# Shaping a minibinder's interface with a Bacillus DNA-binding protein

The target is a DNA-binding protein from Bacillus: MMKVLLREDIANRWAVSVERIQELVARDPIFPKPYMILLSEENLYLETDIIAYEMLHVELTRVYIRGRNLRSFL

The starting minibinder is: SYDEIFAIIAQAATFFMGNDPALKAALASLKKKYPNDLKNVGKDLKAFMRKKMGDDSDFFSHIIDKLLKRYGIS

Co-folded model of the target and the binder:
Amino acid sequence: MMKVLLREDIANRWAVSVERIQELVARDPIFPKPYMILLSEENLYLETDIIAYEMLHVELTRVYIRGRNLRSFL
Amino acid sequence: SYDEIFAIIAQAATFFMGNDPALKAALASLKKKYPNDLKNVGKDLKAFMRKKMGDDSDFFSHIIDKLLKRYGIS
């Protein structure tokens, strides 16, 4: 079964703020498009699209992010 | 607020079923039945969608659960 991620979920997944996710979305034209855009501009992303994006950015492909600084990318 | 979150939930269901008259009737009925209880709205809406879509409704149920948790209802 497919799963969805909110911007908050992506932020937690990558250990960054929601603001940094918003900046990445604006900066990177290949960032996944939302599966669904809801009222109050809540974006739902497919987890599989986020995983595919992580495969393009090696610093995001690890099982966990402990001990890594993702700020240079994000 | 109840009205804002109800609208978000209704938008999600409409994404799956479109302008289905049975869905519109079910949403109107749920709003009357539970005018201040989004938890039971979500529960009965998931049941309605399961009846209409069968096991294909599992993804919708996942989305509703995610939204209810996002807004502090479950």
């Amino acid at each position: 079964m497919m799963k969805v991620l909110l911007r908050e979920d992506i932020a937690n997944r990558w250990a960054v703020s929601v603001e940094r996710i918003q900046e990445l979305v604006a900066r990177d034209p290949i960032f996944p498009k939302p599966y669904m855009i809801l009222l109050s501009e809540e974006n739902l992303y497919l987890e599989t699209d986020i995983i595919a994006y992580e495969m393009l950015h090696v610093e995001l492909t690890r099982v966990y992010i402990r001990g890594r600084n993702l700020r240079s990318f994000l | 607020s109840y009205d804002e979150i109800f609208a978000i939930i209704a938008q999600a269901a409409t994404f799956f079923m479109g302008n289905d008259p049975a869905l519109k009737a079910a949403l109107a009925s749920l709003k009357k039945k539970y005018p201040n209880d989004l938890k039971n709205v979500g529960k009965d809406l998931k049941a309605f969608m399961r009846k209409k879509m069968g096991d294909d409704s599992d993804f919708f149920s996942h989305i509703i659960d995610k939204l209810l948790k996002r807004y502090g209802i479950s």

All structures and binding effects here are computed rather than measured, and they may be mistaken.

## Helix 1 and the end of helix 4

With A7->L + I63->F in place, predicted binding is far weaker than for the starting design, which remains the incumbent. Binder A7, in helix 1, only grazes target L39, while I63, in helix 4, rests against target V4. The variant cannot be placed reliably on the target. Crowding is plausible, but either replacement could be responsible.

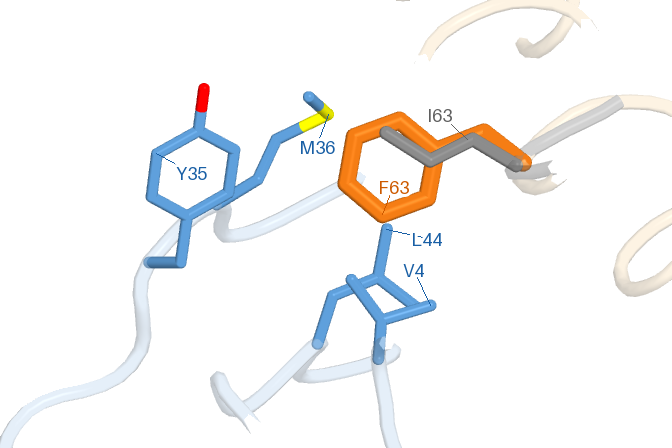
I63->F overlaid on the incumbent's pose, with the old side chain gray, the new one orange and target V4, Y35, M36 and L44 blue. Throughout, dashed lines are the polar contacts of just the one model drawn; only those that persist from model to model count as bonds in the text.

The R70->I variant's affinity is estimated to be far lower than the incumbent's. Binder R70 lies against target L6 and forms salt bridges with E8 and E42. No dependable pose emerges with isoleucine, which suggests that this acidic patch needs a polar partner.

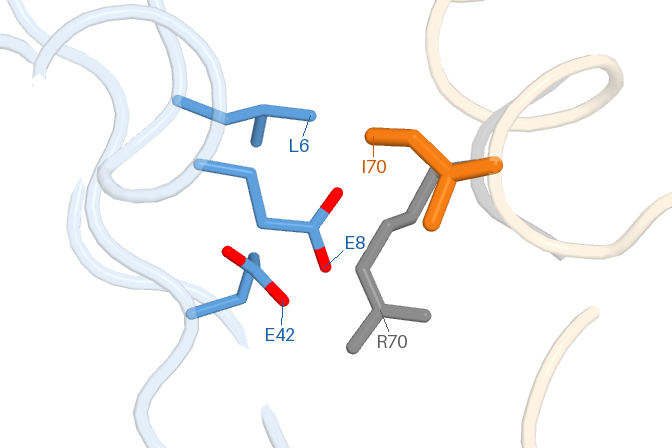
R70->I overlaid on the incumbent's pose, with target L6, E8 and E42.

Following F15->H + R70->K, predicted binding is enhanced, and both replacements are carried forward. H15 keeps phenylalanine's contacts with target strand residues Y35 and M36 and adds a hydrogen bond to Y35. K70 preserves the salt bridges and the contact with target L6, and also leans against E42. Neither replacement can be credited alone.

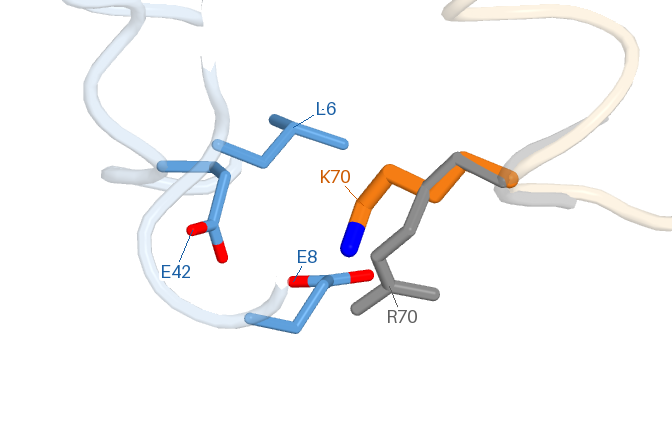
R70->K beside target L6, E8 and E42.

## Helix 4 and the target's N-terminal stretch

F59->A greatly weakens predicted affinity. In the incumbent, this helix 4 ring spans target M2, K3, V4, Y35 and L46. Alanine's methyl group probably leaves that largely nonpolar surface uncovered, though the variant's placement is too uncertain to assign contacts.

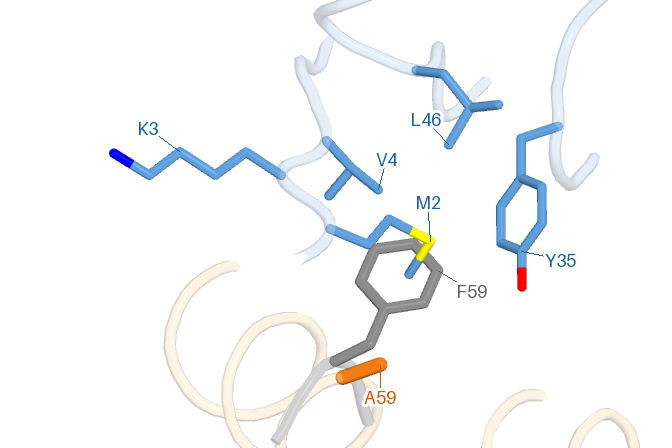
F59->A with target M2, K3, V4, Y35 and L46.

K70->H is predicted to bind more tightly than the incumbent and is kept. Histidine gives up the salt bridges to target E8 and E42, but stays against L6 and hydrogen-bonds to E8. A salt bridge therefore seems dispensable here when a compact ring supplies both packing and a polar contact.

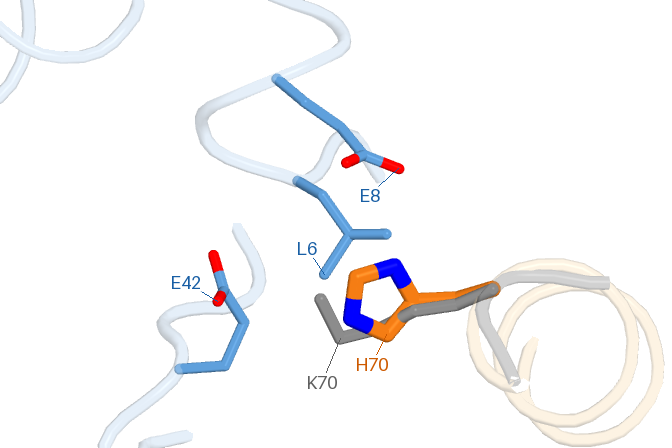
K70->H with target L6, E8 and E42.

## The surface around target Y35 and M36

Modelled binding with H15->E + D58->L worsens sharply. E15 still touches target M36 but loses both packing and hydrogen bonding with Y35. Binder position 58 only brushes target M1 before and after, and binder H62 gains side contact with target V4. Losing Y35 is the likelier cause, though the pair does not isolate it.

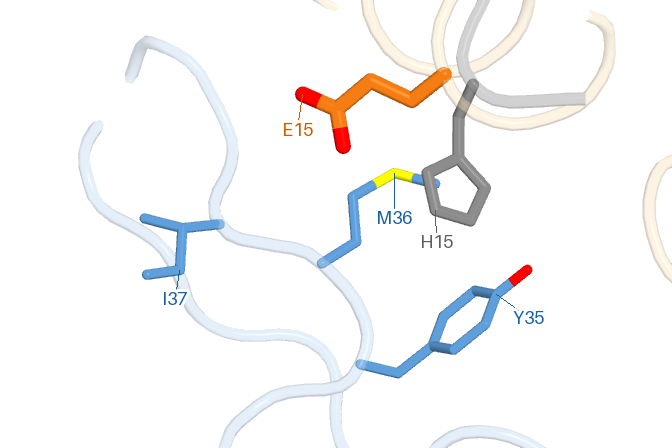
H15->E with target Y35, M36 and I37.

With F59->L in place, predicted binding is weaker than for the incumbent. Leucine retains target M2 and Y35 but no longer reaches K3, V4 or L46, while binder H62 settles against V4. Hydrophobicity alone apparently cannot substitute for a broad, flat ring.

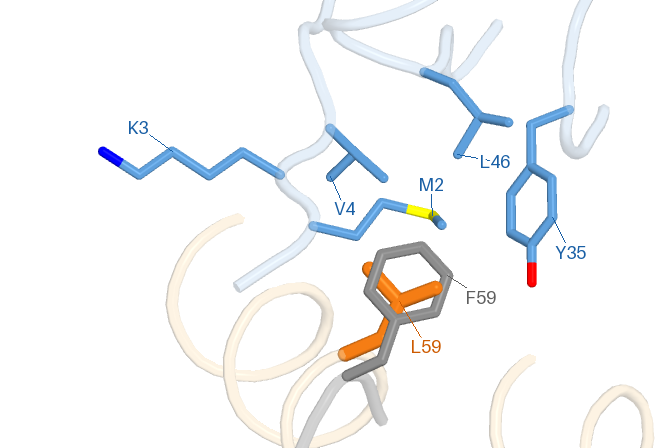
F59->L with target M2, K3, V4, Y35 and L46.

The F59->V variant's affinity is estimated to be far below the incumbent's. Short, branched valine reaches only target M2. Binder H15 also stops packing against target Y35, so the effect seems to spread to helix 1. A new contact between binder D58 and target M1 does not compensate.

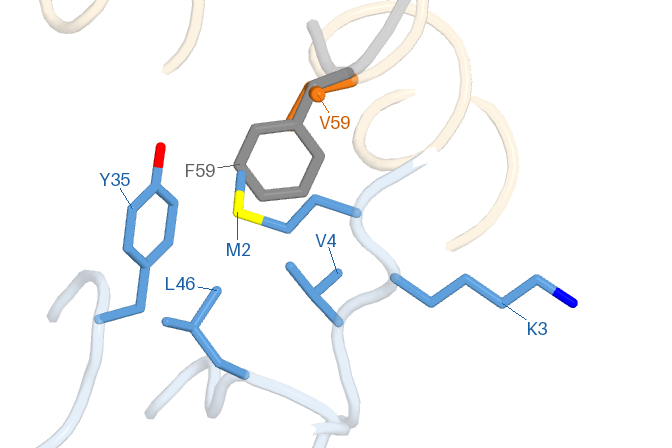
F59->V with target M2, K3, V4, Y35 and L46.

Following Q11->Y + L67->I, computed binding is greatly reduced. Binder Q11 hydrogen-bonds to the backbone of target I37 and L39 and lies against L38 and L39, whereas binder L67 only skims L38. The variant has no trustworthy pose. Tyrosine probably cannot reproduce the amide's bonds, but a contribution from I67 remains possible.

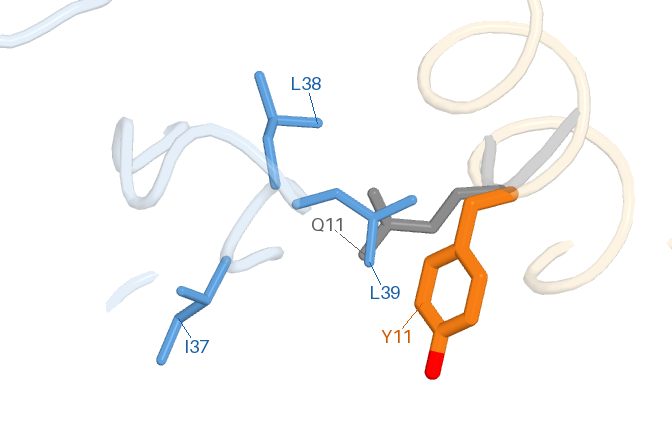
Q11->Y overlaid on the incumbent's pose, with target I37, L38 and L39.

A12->V improves predicted affinity and joins the incumbent. Alanine at this helix 1 position scarcely reaches target M36, while valine sits against it. The added methyl groups likely fill a small gap beside the nonpolar methionine.

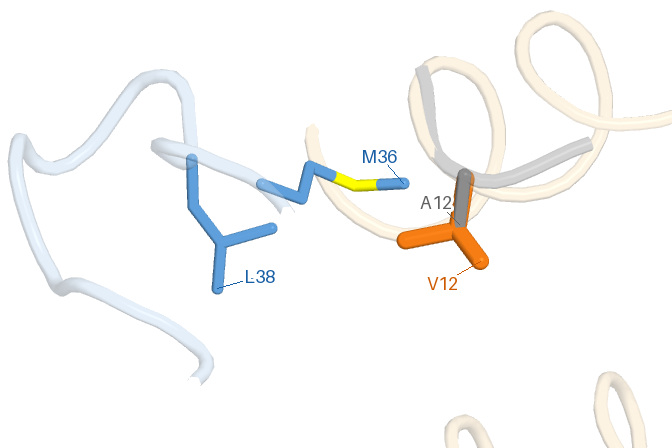
A12->V with target M36 and L38.

## Along the face of helix 4

F59->A, now in a binder carrying V12 and H70, is predicted to bind more loosely than the incumbent. Alanine keeps target M2 but loses K3, V4 and Y35, and contact with target M1 passes from binder H62 to D58. The penalty is milder than before, a reminder that a replacement's cost can depend on the surrounding sequence.

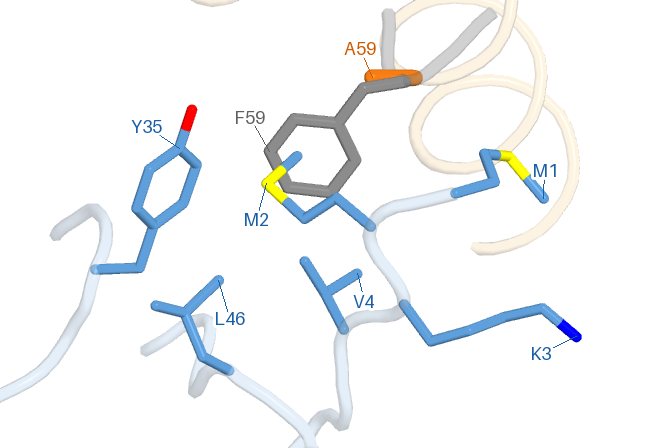
F59->A with target M1, M2, K3, V4, Y35 and L46.

Predicted binding with K66->H + H70->S worsens greatly. Binder position 66 stays against target V4 and gains a hydrogen bond to its backbone, but its salt bridge to D9 becomes a hydrogen bond. S70 loses target E8 and hardly reaches L6. Binder F59 and H62 also lose target K3 and M1, respectively. Either replacement, or both, may loosen this helix's fit.

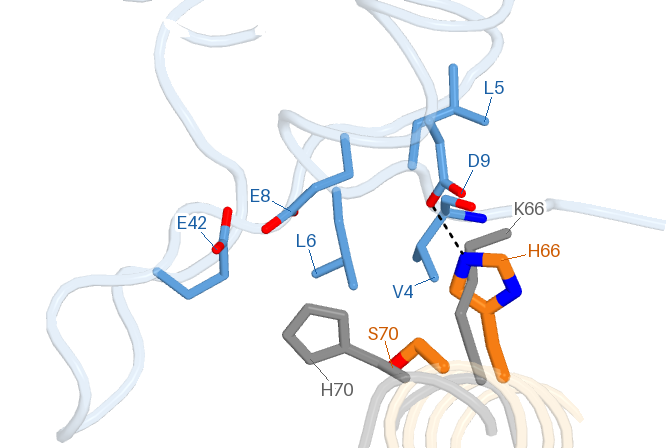
K66->H + H70->S with target V4, L5, L6, E8, D9 and E42.

With I8->F + F59->M in place, expected binding is far weaker than for the incumbent. Binder I8 normally meets target L38, and F59 covers target M2, K3, V4 and Y35. No reliable pose is found, so added bulk in helix 1 cannot be separated from the loss of the ring in helix 4.

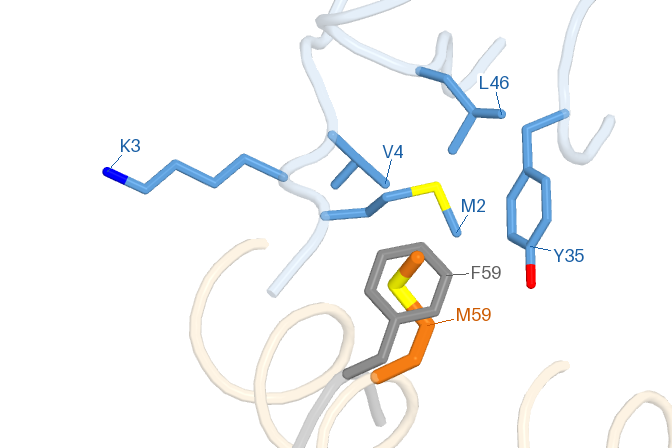
F59->M with target M2, K3, V4, Y35 and L46.

## The target's exposed backbone

The Q11->L variant's affinity is estimated to be much lower than the incumbent's. Leucine is close to glutamine in size, but its side chain cannot hydrogen-bond to the backbone of target I37 and L39. The variant finds no convincing pose, suggesting that these bonds help position helix 1.

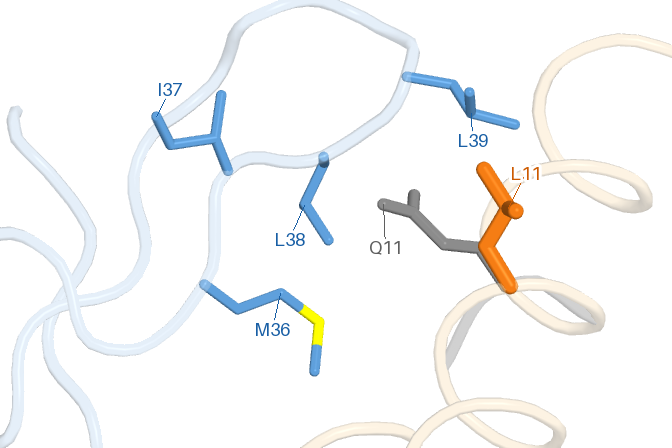
Q11->L overlaid on the incumbent's pose, with target M36, I37, L38 and L39.

Following H62->M, predicted binding is sharply reduced. Binder H62 touches target M1 and K3 and hydrogen-bonds to the backbone of V4. Methionine lies against M2, K3 and V4 without that bond, and binder F59 loses target K3. Nonpolar contact appears a poor exchange for a directional bond here.

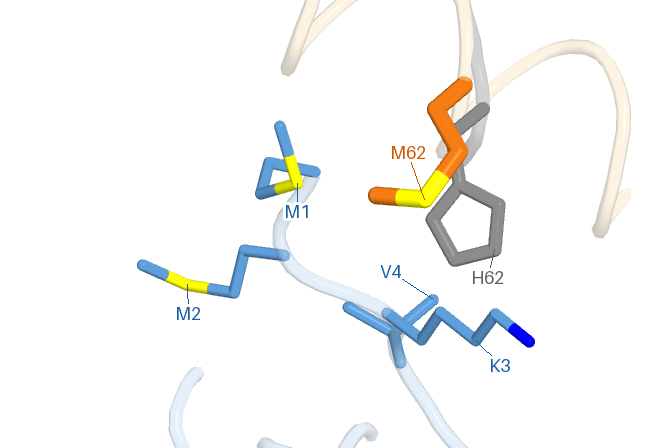
H62->M with target M1, M2, K3 and V4.

Q11->E greatly weakens computed affinity. Glutamate contacts target M36, L38 and L39 and keeps the backbone bond to L39, but loses the one to I37. Glutamine's amide both donates and accepts hydrogen bonds, whereas a charged carboxylate only accepts. That difference, perhaps with the cost of burying a charge, may explain the result.

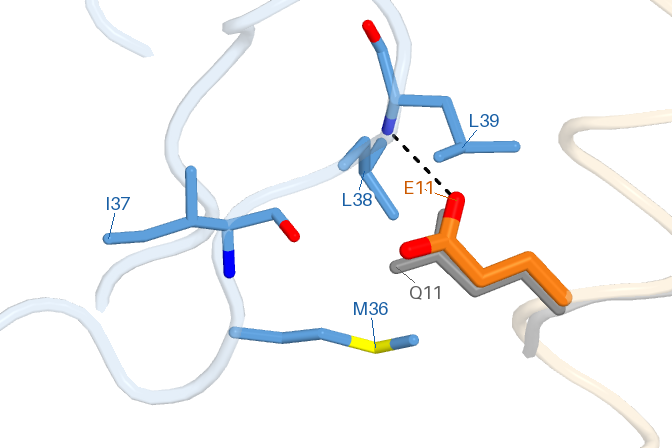
Q11->E with target M36, I37, L38 and L39.

## The nonpolar patches at target M2 and L38

F59->R is predicted to bind far more loosely than the incumbent. Arginine touches target M2 and Y35 and hydrogen-bonds to Y35, but gives up K3 and V4. Although binder H62 picks up packing against V4, a flexible, charged chain seems ill suited to the surface the ring covers.

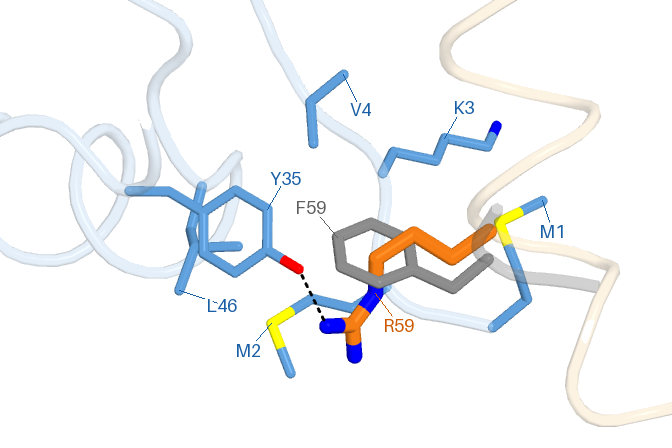
F59->R with target M1, M2, K3, V4, Y35 and L46.

Modelled binding with I8->K worsens greatly. Lysine retains target L38, adds L39 and forms a salt bridge with E42, while binder V12 gains contact with L38. These contacts do not explain the loss. One possibility is the cost of stripping water from lysine's charge.

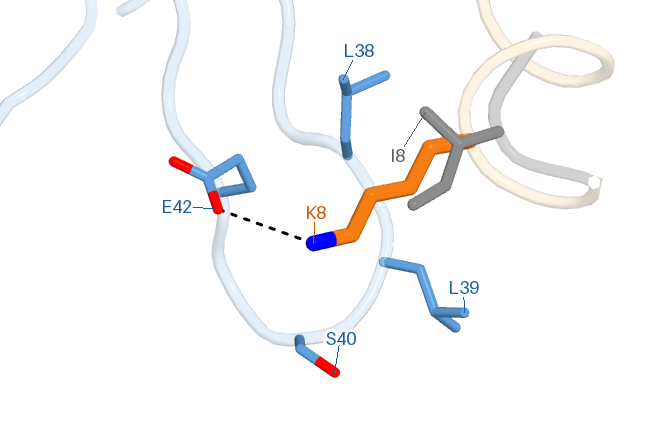
I8->K with target L38, L39, S40 and E42.

## The whole interface

The best design overall carries A12->V + F15->H + R70->H. Its interface is modelled with confidence, and it is predicted to bind far better than the start.

Its sequence is: SYDEIFAIIAQVATHFMGNDPALKAALASLKKKYPNDLKNVGKDLKAFMRKKMGDDSDFFSHIIDKLLKHYGIS

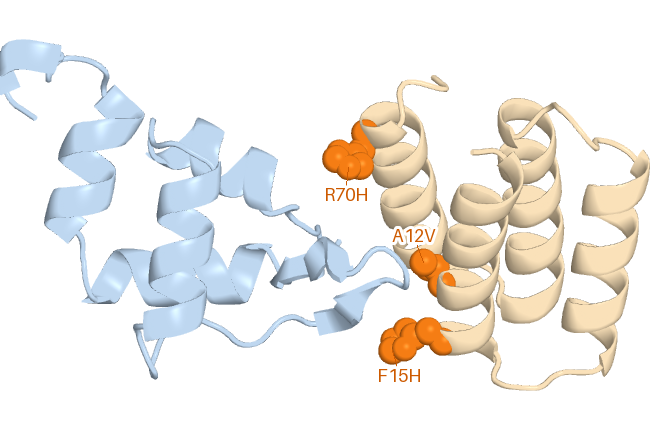
The final complex, with the target pale blue, the binder pale orange and the side chains from A12->V + F15->H + R70->H as orange spheres.

On binder helix 1, the predictions favor glutamine at 11 to bond with the backbone of target I37 and L39, isoleucine at 8 against L38, and valine at 12 against M36. Histidine at 15 appears to suit target Y35, although it is never tested alone.

On helix 4, they favor phenylalanine at 59 across the target's M2, V4 and Y35 surface, histidine at 62 for the V4 backbone, and a polar residue at 70 that reaches both L6 and E8, with histidine the best of those tried. Binder I63, K66 and L67 stay against target V4, D9 and L38, respectively, though the evidence for keeping them comes only from paired replacements.

The predictions argue against shrinking position 59, introducing charge at 8, 11 or 59, and trading the hydrogen-bonding side chains at 11, 62 or 70 for nonpolar ones.